# Nanobody variants against a YlxP-like protein

The target was a YlxP-like protein from Clostridiaceae.

Target sequence: MVIAFGVFHLKLHEAHSLKEKRSVTQSLIHRIRNKFNASCSEVGLNDVIGDIEIGVCVVNSSKVVAEKQAAQIGEFIYNHAQAELIEERVELIYV

Starting nanobody, numbered sequentially along the chain: EVQLQASGGGLVQAGGSLRLSCAASGRSISNYLAAWFRQAPGKEREFVTAINWDGEPISYTDSVKGRFTISRDNAKNTVYLEMNSLKPEDTAVYYCATRTAQSDDDVGDPELFHYWGQGTQVTVSS

The two are predicted to dock like this:
Amino acid sequence: MVIAFGVFHLKLHEAHSLKEKRSVTQSLIHRIRNKFNASCSEVGLNDVIGDIEIGVCVVNSSKVVAEKQAAQIGEFIYNHAQAELIEERVELIYV
Amino acid sequence: EVQLQASGGGLVQAGGSLRLSCAASGRSISNYLAAWFRQAPGKEREFVTAINWDGEPISYTDSVKGRFTISRDNAKNTVYLEMNSLKPEDTAVYYCATRTAQSDDDVGDPELFHYWGQGTQVTVSS
């Protein structure tokens, strides 16, 4: 069994309140969950208006599929988030 | 999308040195594992070496240990391969590639690499 998990750090340049930041964050989380059937949550920087840190996790029996899904999630965030992706860290865990 | 361009190949005499570069564009590869593969005429593509996101080399195939050094410069979005004490057996097309996830156990598996450069020819004459 292979688990791919990633932590993604985004800069949100246009938000002026935590309410605006959380709206962007929840929209992104919802889209990731629906498109990839992934576990996804905000995992840090929760009270920082200009920064979003999300964690994503997928499970598969195939390491090739798990790696591909992780890459597709990263590409989706880069192209479709309403914030700038500035860092991503992905690992495969063999269980 | 990541686009990779390998360069720095050429013709060199045995015992010589070359430095290959793999320049990335489109997106930063600073968070990705990067690797060099090579393919000699009539042979399968083989793993040469890889480097973690943090700049630490992961491994070297036995035939290049002590002669080749992988490095990266994240400010330039570029990965390098310094090749010293070159042998005719090192003659091949050298490819750079990146993958999203870090792992020590499967680093040499080409199926796990999503982005590939078009390669640069290295020819070592005797």
């Amino acid at each position: 069994m292979v688990i791919a998990f990633g932590v993604f750090h985004l800069k949100l340049h246009e938000a002026h309140s935590l309410k605006e930041k959380r709206s962007v964050t929840q929209s992104l989380i919802h889209r990731i969950r629906n498109k990839f059937n992934a576990s996804c949550s905000e995992v840090g920087l929760n009270d920082v208006i200009g920064d979003i840190e999300i964690g994503v996790c997928v499970v598969n029996s195939s390491k090739v599929v798990a790696e591909k899904q992780a890459a597709q999630i990263g590409e989706f965030i880069y192209n479709h988030a309403q914030a700038e992706l500035i860092e991503e860290r992905v690992e495969l865990i063999y269980v | 999308e990541v686009q990779l361009q390998a360069s720095g190949g050429g013709l060199v005499q045995a015992g010589g040195s070359l430095r290959l570069s793999c320049a990335a564009s489109g997106r930063s590869i600073s968070n990705y594992l990067a690797a060099w593969f090579r393919q000699a005429p009539g042979k399968e593509r083989e793993f040469v070496t890889a480097i973690n996101w943090d700049g630490e080399p992961i491994s070297y195939t036995d035939s290049v240990k002590g002669r080749f050094t992988i490095s990266r410069d994240n400010a330039k979005n570029t990965v390098y391969l310094e090749m010293n004490s070159l042998k005719p057996e090192d003659t091949a097309v050298y490819y750079c590639a990146t993958r999203t996830a870090q792992s020590d156990d499967d680093v040499g598996d080409p199926e796990l690499f999503h982005y590939w450069g078009q390669g640069t020819q290295v020819t070592v004459s005797s």

All structures and binding outcomes here were computed predictions, and none was measured.

## 1. p.Arg27Trp/p.Ser103Gly/p.Leu112Thr/p.Tyr115Phe

Relative to the starting design, p.Arg27Trp/p.Ser103Gly/p.Leu112Thr/p.Tyr115Phe was predicted to strongly disfavor complex formation. In the binder's CDR1, Arg27 had formed salt bridges with target Glu75 and Glu88 and rested against Tyr78. In CDR3, Ser103 had grazed target Tyr94, Leu112 had covered target Lys63, Val64 and Glu67, and Tyr115 had hydrogen-bonded to target Glu75.

The variant could not be placed reliably on the target, and no single replacement could be blamed. The starting design remained the current lead.

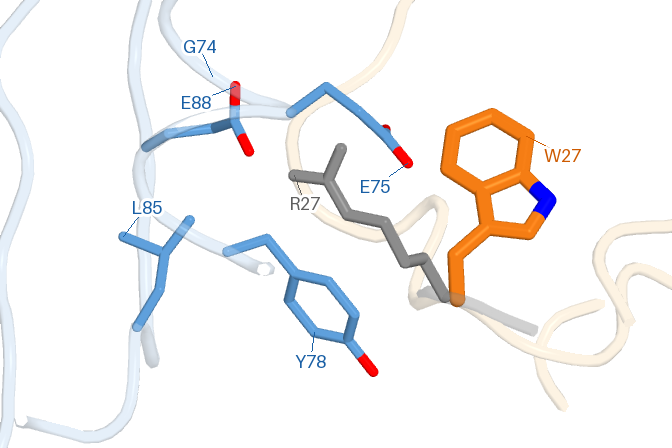
The p.Arg27Trp replacement overlaid on the earlier pose, with the old side chain in gray, the new one in orange and target Gly74, Glu75, Tyr78, Leu85 and Glu88 in blue. Only one of the repeated predictions is pictured each time, with dashes for its possible hydrogen bonds; the text follows the consensus of the predictions, so the two can differ.

## 2. p.Asn31Pro

The p.Asn31Pro variant was predicted to bind more tightly than the current lead and took its place. In CDR1, Asn31 had touched target Glu87 and Glu88, while proline touched only Glu88. Elsewhere, binder Arg99 gained a salt bridge to target Glu67. Proline restricts the backbone, so it may have helped by holding the loop in a shape suited to binding.

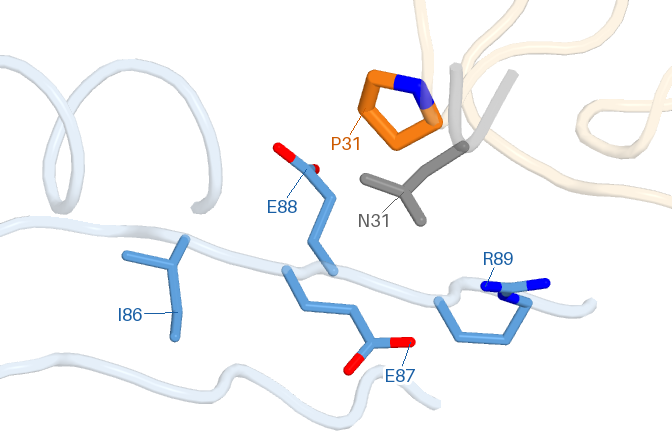
The p.Asn31Pro replacement beside target Ile86, Glu87, Glu88 and Arg89.

## 3. p.Arg99Ser

With p.Arg99Ser, binding was expected to be severely compromised, and the replacement was dropped. Arg99 in CDR3 had paired with target Glu67, and serine has neither the charge nor the reach to do so. No trustworthy complex emerged, which left it unclear whether the salt bridge itself mattered or whether arginine supported the loop in another way.

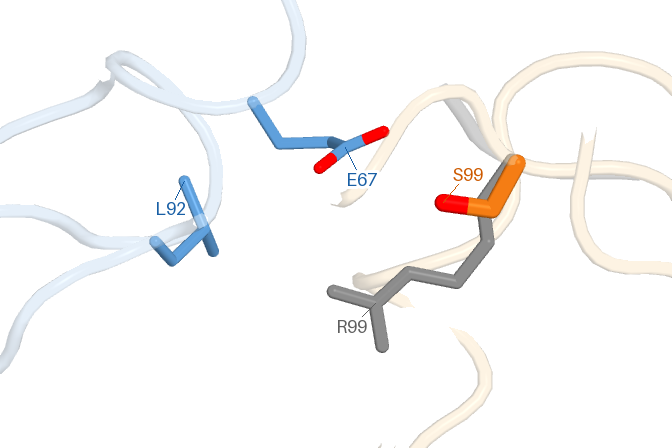
The p.Arg99Ser replacement overlaid on the earlier pose, with target Glu67 and Leu92.

## 4. p.Ala101Val

After p.Ala101Val, the modelled interface was less stable, so the current lead stood. Ala101 in CDR3 had lain against target strand residues Val90, Glu91 and Leu92 and made a backbone hydrogen bond to Glu67. Valine still touched target Glu67, Glu91 and Leu92 but lost that bond and the Val90 contact.

The hydrogen bonds from binder Thr100 to target Glu67 and from binder Asp106 to target Tyr94 also disappeared. A branched, wholly nonpolar side chain may have displaced the loop while offering the nearby carboxylate no partner.

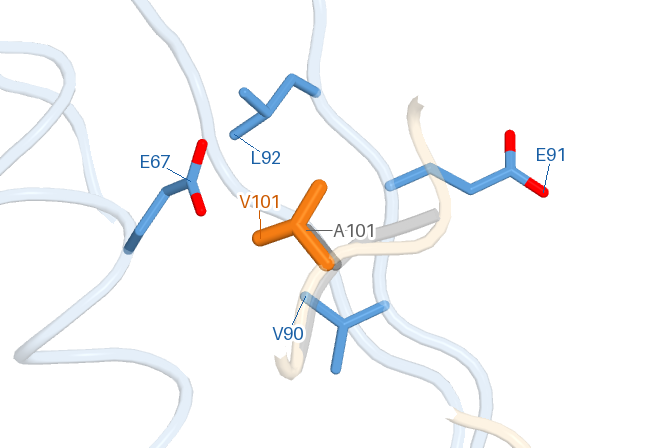
The p.Ala101Val replacement among target Glu67, Val90, Glu91 and Leu92.

## 5. p.Leu112Ile

Compared with the current lead, p.Leu112Ile produced looser predicted binding and was not kept. Leu112 in CDR3 had sat against Lys63, Val64 and Glu67 on the target helix, whereas isoleucine only brushed Lys63 and Glu67. Binder Thr100 and Ala101 also lost their backbone hydrogen bonds to target Glu67, and a new salt bridge from binder Asp105 to target Lys63 did not compensate. Isoleucine branches closer to the backbone than leucine, a shape that apparently fitted this surface less well.

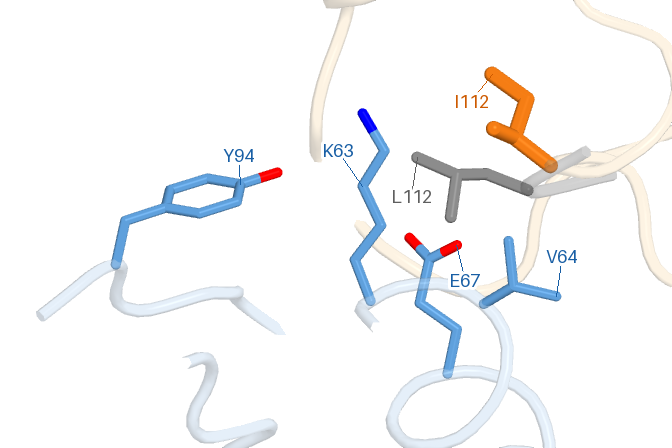
The p.Leu112Ile replacement with target Lys63, Val64, Glu67 and Tyr94.

## 6. p.His114Asn

The p.His114Asn replacement was predicted to favor complex formation and was carried forward. His114 in CDR3 had leaned on target Glu67 and Ala71, and asparagine instead formed a hydrogen bond to Glu67. An amide is a good donor for a carboxylate, which may have contributed, although the comparison did not show that the position required such a bond.

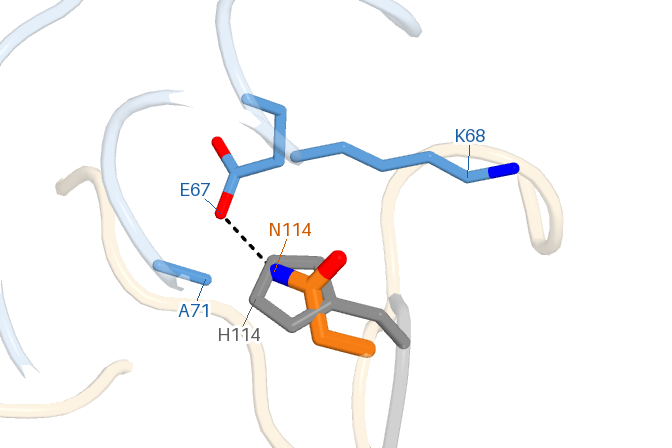
The p.His114Asn replacement near target Glu67, Lys68 and Ala71.

## 7. p.Tyr32Phe/p.Thr100Val/p.Ala101Thr/p.Tyr115Trp

Set against the current lead, the p.Tyr32Phe/p.Thr100Val/p.Ala101Thr/p.Tyr115Trp variant was computed to bind more tightly, and all four replacements were kept. In CDR1, Phe32 stayed against target Glu88 without the hydrogen bond that tyrosine had made. In CDR3, Val100 preserved threonine's backbone hydrogen bond to target Glu67 and its contacts with Ala70, Ala71 and Val90.

Binder Thr101 retained alanine's contacts and added a hydrogen bond to target Glu67. Threonine is shaped much like the valine of variant 4 but carries a hydroxyl that can partner a carboxylate. Binder Trp115 lay against target Ala71 and Glu75, where tyrosine had by then only skimmed Glu75. Meanwhile, binder Gln102 lost its backbone pairing with target Val90. The gain could not be assigned to any one replacement from this variant alone.

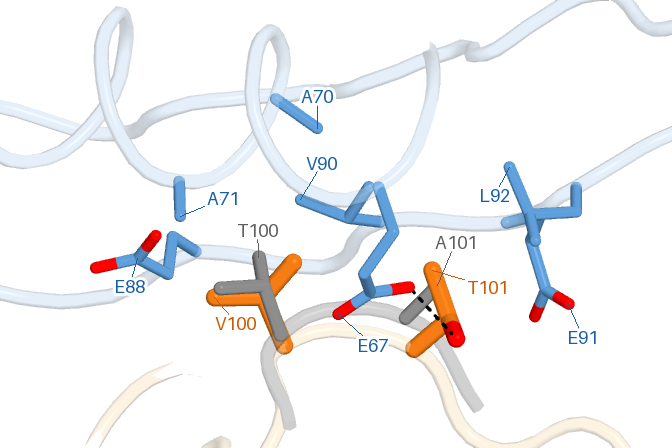
The p.Thr100Val/p.Ala101Thr replacements with target Glu67, Ala70, Ala71, Val90, Glu91 and Leu92.

## 8. p.Trp115Tyr

With p.Trp115Tyr, binding was expected to be compromised, so tryptophan stayed. Restoring tyrosine at this CDR3 position exchanged packing against target Ala71 and Glu75 for a hydrogen bond to Glu75. Binder Arg27 also lost its packing against that glutamate. This reversal isolated one part of variant 7 and suggested that a broad ring covering the helix was worth more here than a hydroxyl bond.

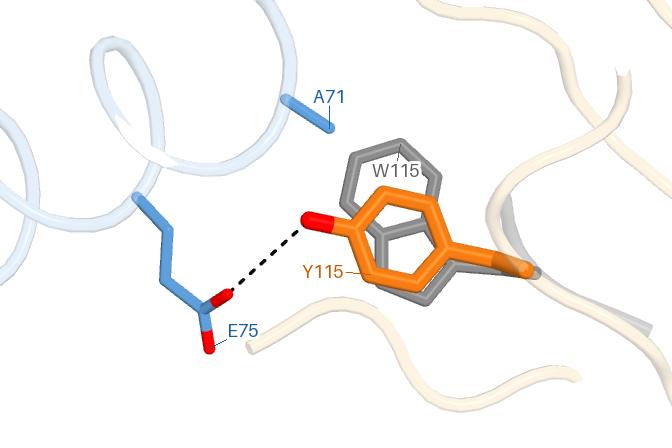
The p.Trp115Tyr replacement beside target Ala71 and Glu75.

## 9. p.Arg27Tyr

The predicted interface after p.Arg27Tyr was far less stable, and the current lead was retained. Arg27 in CDR1 had formed salt bridges with target Glu75 and Glu88, hydrogen-bonded to the backbone of Gly74, and lain along Glu75 and Tyr78. The variant had no dependable binding pose. Tyrosine offers a ring and a hydroxyl but no positive charge, which this acidic patch probably needed.

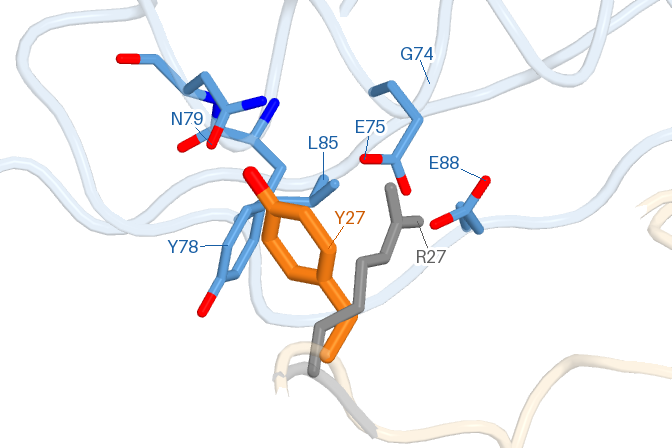
The p.Arg27Tyr replacement overlaid on the earlier pose, with target Gly74, Glu75, Tyr78 and Glu88.

## 10. p.Pro31Asn

The p.Pro31Asn reversal gave looser computed binding than the current lead and was discarded. Asparagine in CDR1 touched target Glu87 as well as the Glu88 that proline had contacted, so the extent of contact did not explain the loss. Together with variant 2, this showed a preference for proline in two backgrounds, plausibly through its effect on loop shape.

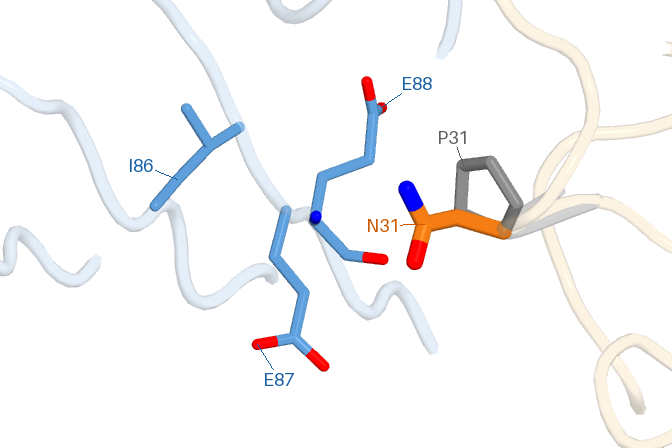
The p.Pro31Asn replacement near target Ile86, Glu87 and Glu88.

## 11. p.Val100Pro

The p.Val100Pro replacement was predicted to disfavor complex formation and was not adopted. Val100 in CDR3 had made a backbone hydrogen bond to target Glu67 while touching Ala70, Ala71 and Val90. Proline rested against target Glu67, Ala71 and Val90 but lost the bond and the Ala70 contact. Its backbone nitrogen has no hydrogen to donate, which was a likely reason for the setback.

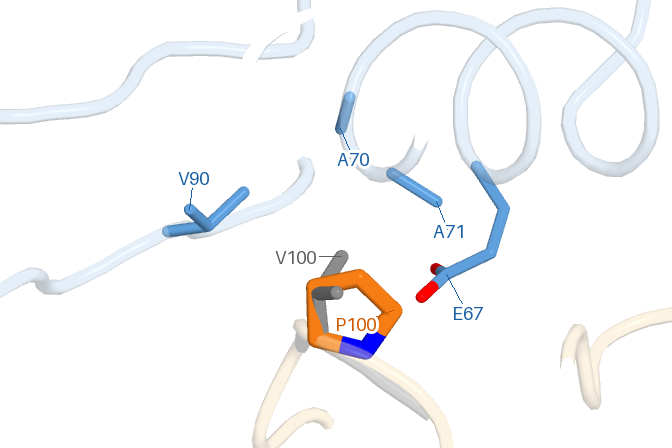
The p.Val100Pro replacement among target Glu67, Ala70, Ala71 and Val90.

## 12. p.Ser28Pro

The p.Ser28Pro variant was modelled as binding more tightly than the current lead and succeeded it. Ser28 in CDR1 had made no consistent contact with the target, whereas proline settled against target Tyr78. Binder Arg27 stopped packing against target Glu75, though their salt bridge remained, and binder Val100 lost contact with target Val90. Proline rings often pack well against aromatic side chains, and this contact, perhaps with a stiffer loop, could explain the gain.

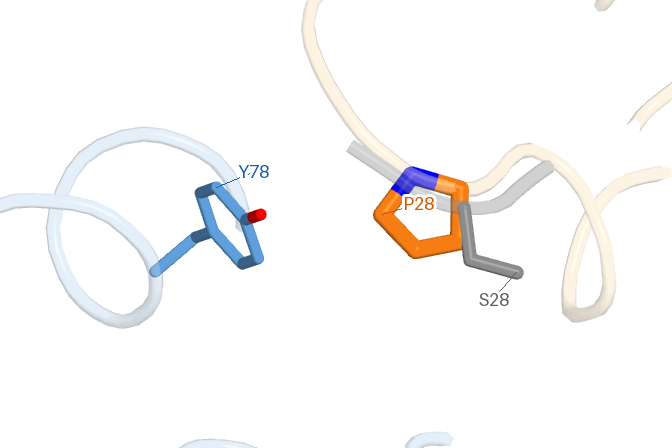
The p.Ser28Pro replacement beside target Tyr78.

## 13. p.Arg27Met

With p.Arg27Met, predicted binding was badly compromised, leaving the current lead unchanged. Methionine is long and flexible, but it cannot reproduce the salt bridges from binder Arg27 to target Glu75 and Glu88, or its hydrogen bond to the Gly74 backbone. The variant's position on the target was too uncertain for contacts to be read. A long side chain alone was apparently not enough.

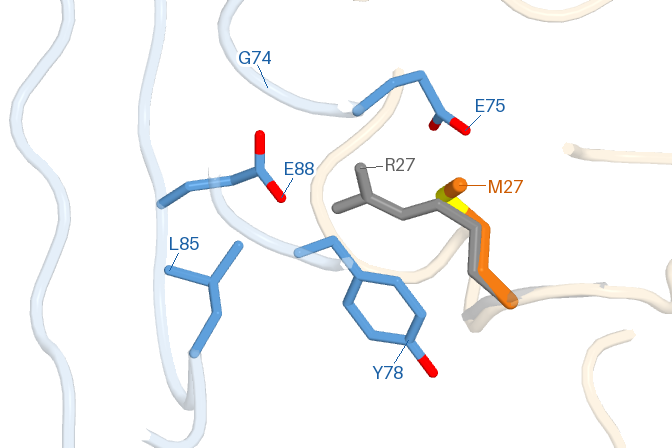
The p.Arg27Met replacement overlaid on the earlier pose, with target Gly74, Glu75, Tyr78 and Glu88.

## 14. p.Leu112Tyr

After p.Leu112Tyr, the computed interface was less stable, and leucine was kept. Tyrosine in CDR3 covered the same target residues, Lys63, Val64 and Glu67. However, binder Asp106 lost its hydrogen bond to target Tyr94, and binder Asp109 lost its salt bridge to target Lys63. Contacts regained by binder Arg99 and Val100 did not make up the difference. The larger ring may have pushed neighboring parts of the loop out of place.

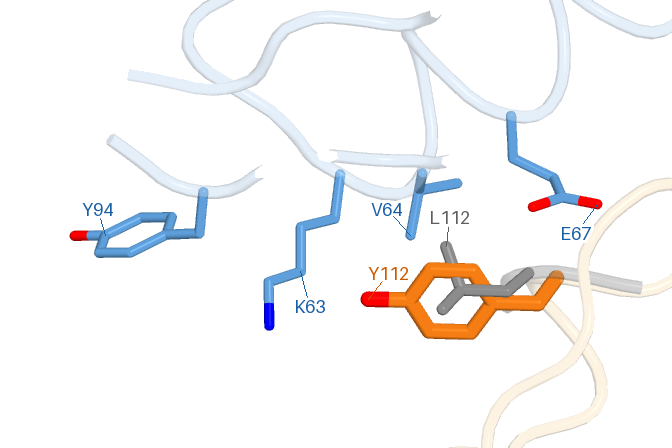
The p.Leu112Tyr replacement with target Lys63, Val64, Glu67 and Tyr94.

## 15. p.Val100Ile

Compared with the current lead, p.Val100Ile produced looser predicted binding and was set aside. Isoleucine in CDR3 kept the backbone hydrogen bond to target Glu67 and the contacts with Ala70 and Ala71, and it also reached Val90. Binder Arg99 regained its salt bridge to target Glu67 as well. These contacts did not account for the result, although crowding between the target's helix and strand was one possibility.

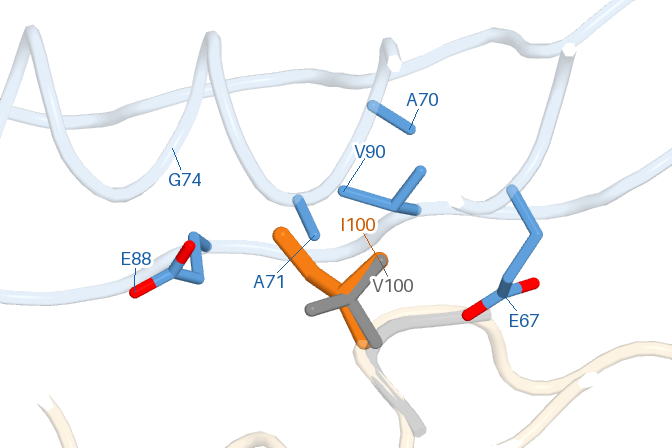
The p.Val100Ile replacement among target Glu67, Ala70, Ala71, Gly74, Glu88 and Val90.

## 16. p.Asn114Tyr

The p.Asn114Tyr replacement was predicted to leave complex formation essentially unaffected, so asparagine remained. In the current lead, Asn114 in CDR3 rested against target Glu67 and Ala71 without its earlier hydrogen bond. Tyrosine contacted target Lys68 and Ala71 instead, and binder Arg27, Arg99 and Val100 picked up contacts with no net benefit. The position seemed able to accommodate quite different side chains.

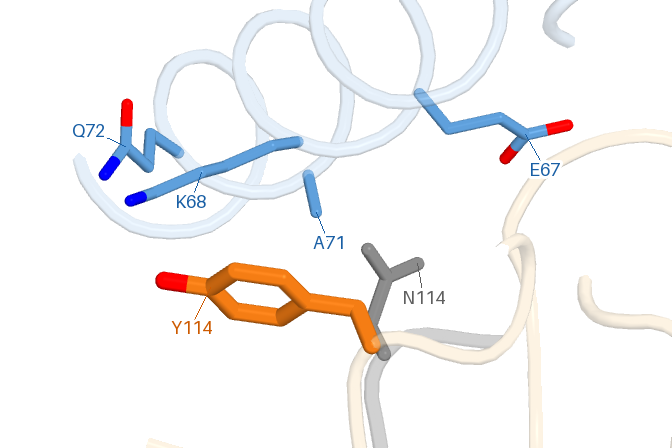
The p.Asn114Tyr replacement near target Glu67, Lys68, Ala71 and Gln72.

## 17. p.Trp53Phe

With p.Trp53Phe, binding was expected to be about the same, and the replacement was not carried forward. Both side chains at this CDR2 position lay against target Arg89. Aromatic faces pair well with arginine, and the smaller ring apparently served about as well as the larger one.

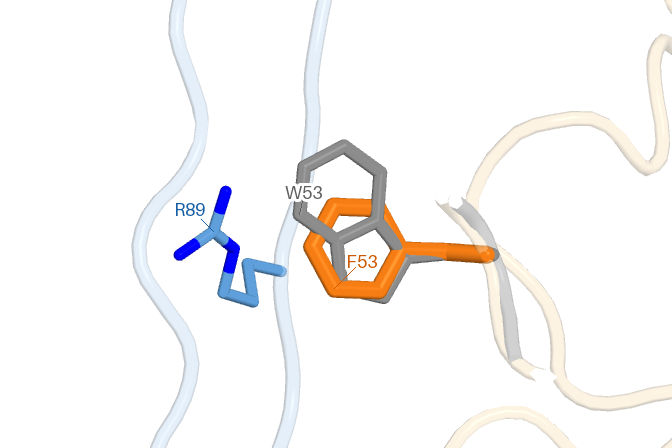
The p.Trp53Phe replacement beside target Arg89.

## 18. p.Arg27Gln

The modelled interface after p.Arg27Gln was much less stable, and the current lead stood. No reliable arrangement of the complex was found. Glutamine can donate hydrogen bonds, as binder Arg27 had done to the backbone of target Gly74, but it is shorter and neutral. Polarity alone probably could not replace the salt bridges to target Glu75 and Glu88.

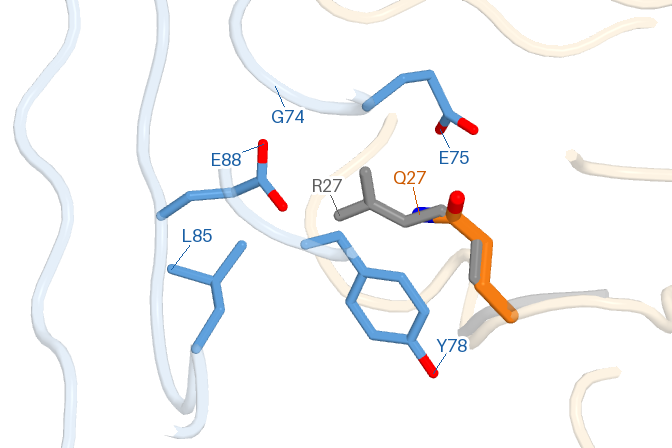
The p.Arg27Gln replacement overlaid on the earlier pose, with target Gly74, Glu75, Tyr78 and Glu88.

## 19. p.Arg27Leu

The p.Arg27Leu replacement gave far looser predicted binding than the current lead and was rejected. Leucine at this CDR1 position might in principle have packed against target Tyr78, but it had no way to make arginine's polar contacts with target Gly74, Glu75 and Glu88. As with every other variant lacking Arg27, the binding pose was uncertain, consistent with the loss of a charged anchor.

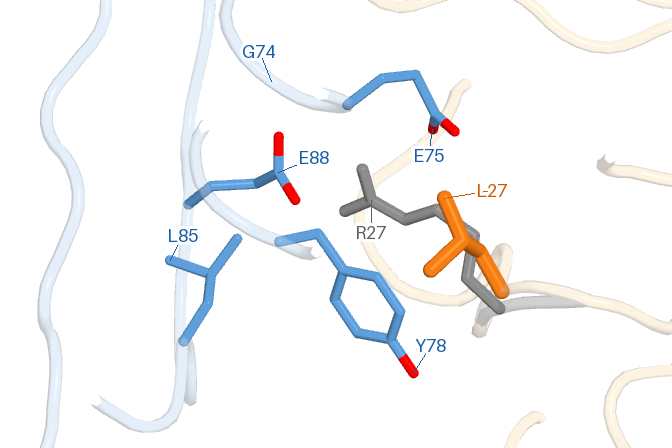
The p.Arg27Leu replacement overlaid on the earlier pose, with target Gly74, Glu75, Tyr78 and Glu88.

## The resulting design

Variant 12 was the best overall, with a confidently modelled interface and far better predicted binding than the starting nanobody. It carried p.Ser28Pro/p.Asn31Pro/p.Tyr32Phe/p.Thr100Val/p.Ala101Thr/p.His114Asn/p.Tyr115Trp.

Final sequence: EVQLQASGGGLVQAGGSLRLSCAASGRPISPFLAAWFRQAPGKEREFVTAINWDGEPISYTDSVKGRFTISRDNAKNTVYLEMNSLKPEDTAVYYCATRVTQSDDDVGDPELFNWWGQGTQVTVSS

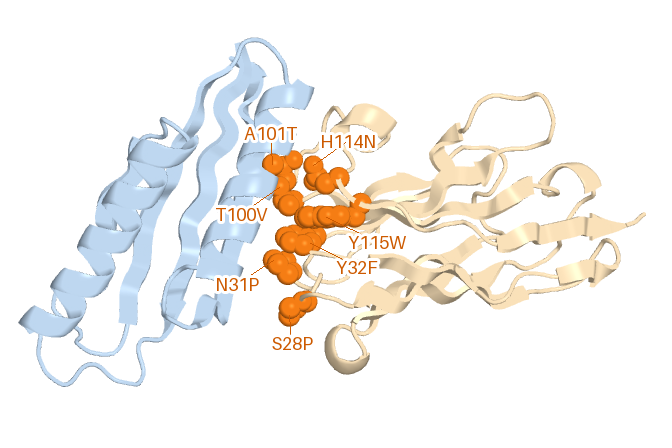
The whole final complex, with the target in pale blue, the binder in pale orange and the side chains that differ from the start as orange spheres.

## What this target wants from a binder

In CDR1, the predictions strongly favored arginine at position 27, where it bridged target Glu75 and Glu88. Aromatic, aliphatic and neutral polar substitutes all fared far worse. They also favored proline at 28, against target Tyr78, and at 31, beside target Glu88.

In CDR3, they favored a loop fitted closely around target Glu67. Arginine at 99 did far better than serine, although its salt bridge was absent from the final model. Position 100 did better with valine, which is compact and can donate a backbone hydrogen bond, than with proline or isoleucine. Threonine at 101 supplied a hydroxyl for target Glu67, but its benefit, like those of p.Tyr32Phe and p.Thr100Val, was never isolated. Along the target helix, the preferred binder residues were leucine at 112 and tryptophan at 115. Binder Gln102, Asp106 and Asp109 added polar links to target Val90, Tyr94 and Lys63, respectively, but were never varied.

The predictions allowed more freedom at binder position 53, where tryptophan and phenylalanine were comparable, and at 114, where asparagine improved on histidine and was matched by tyrosine. They argued against removing either Arg27 or Arg99, placing proline where the backbone donates a hydrogen bond, putting valine at 101, or changing the side-chain shape at 112, even to isoleucine.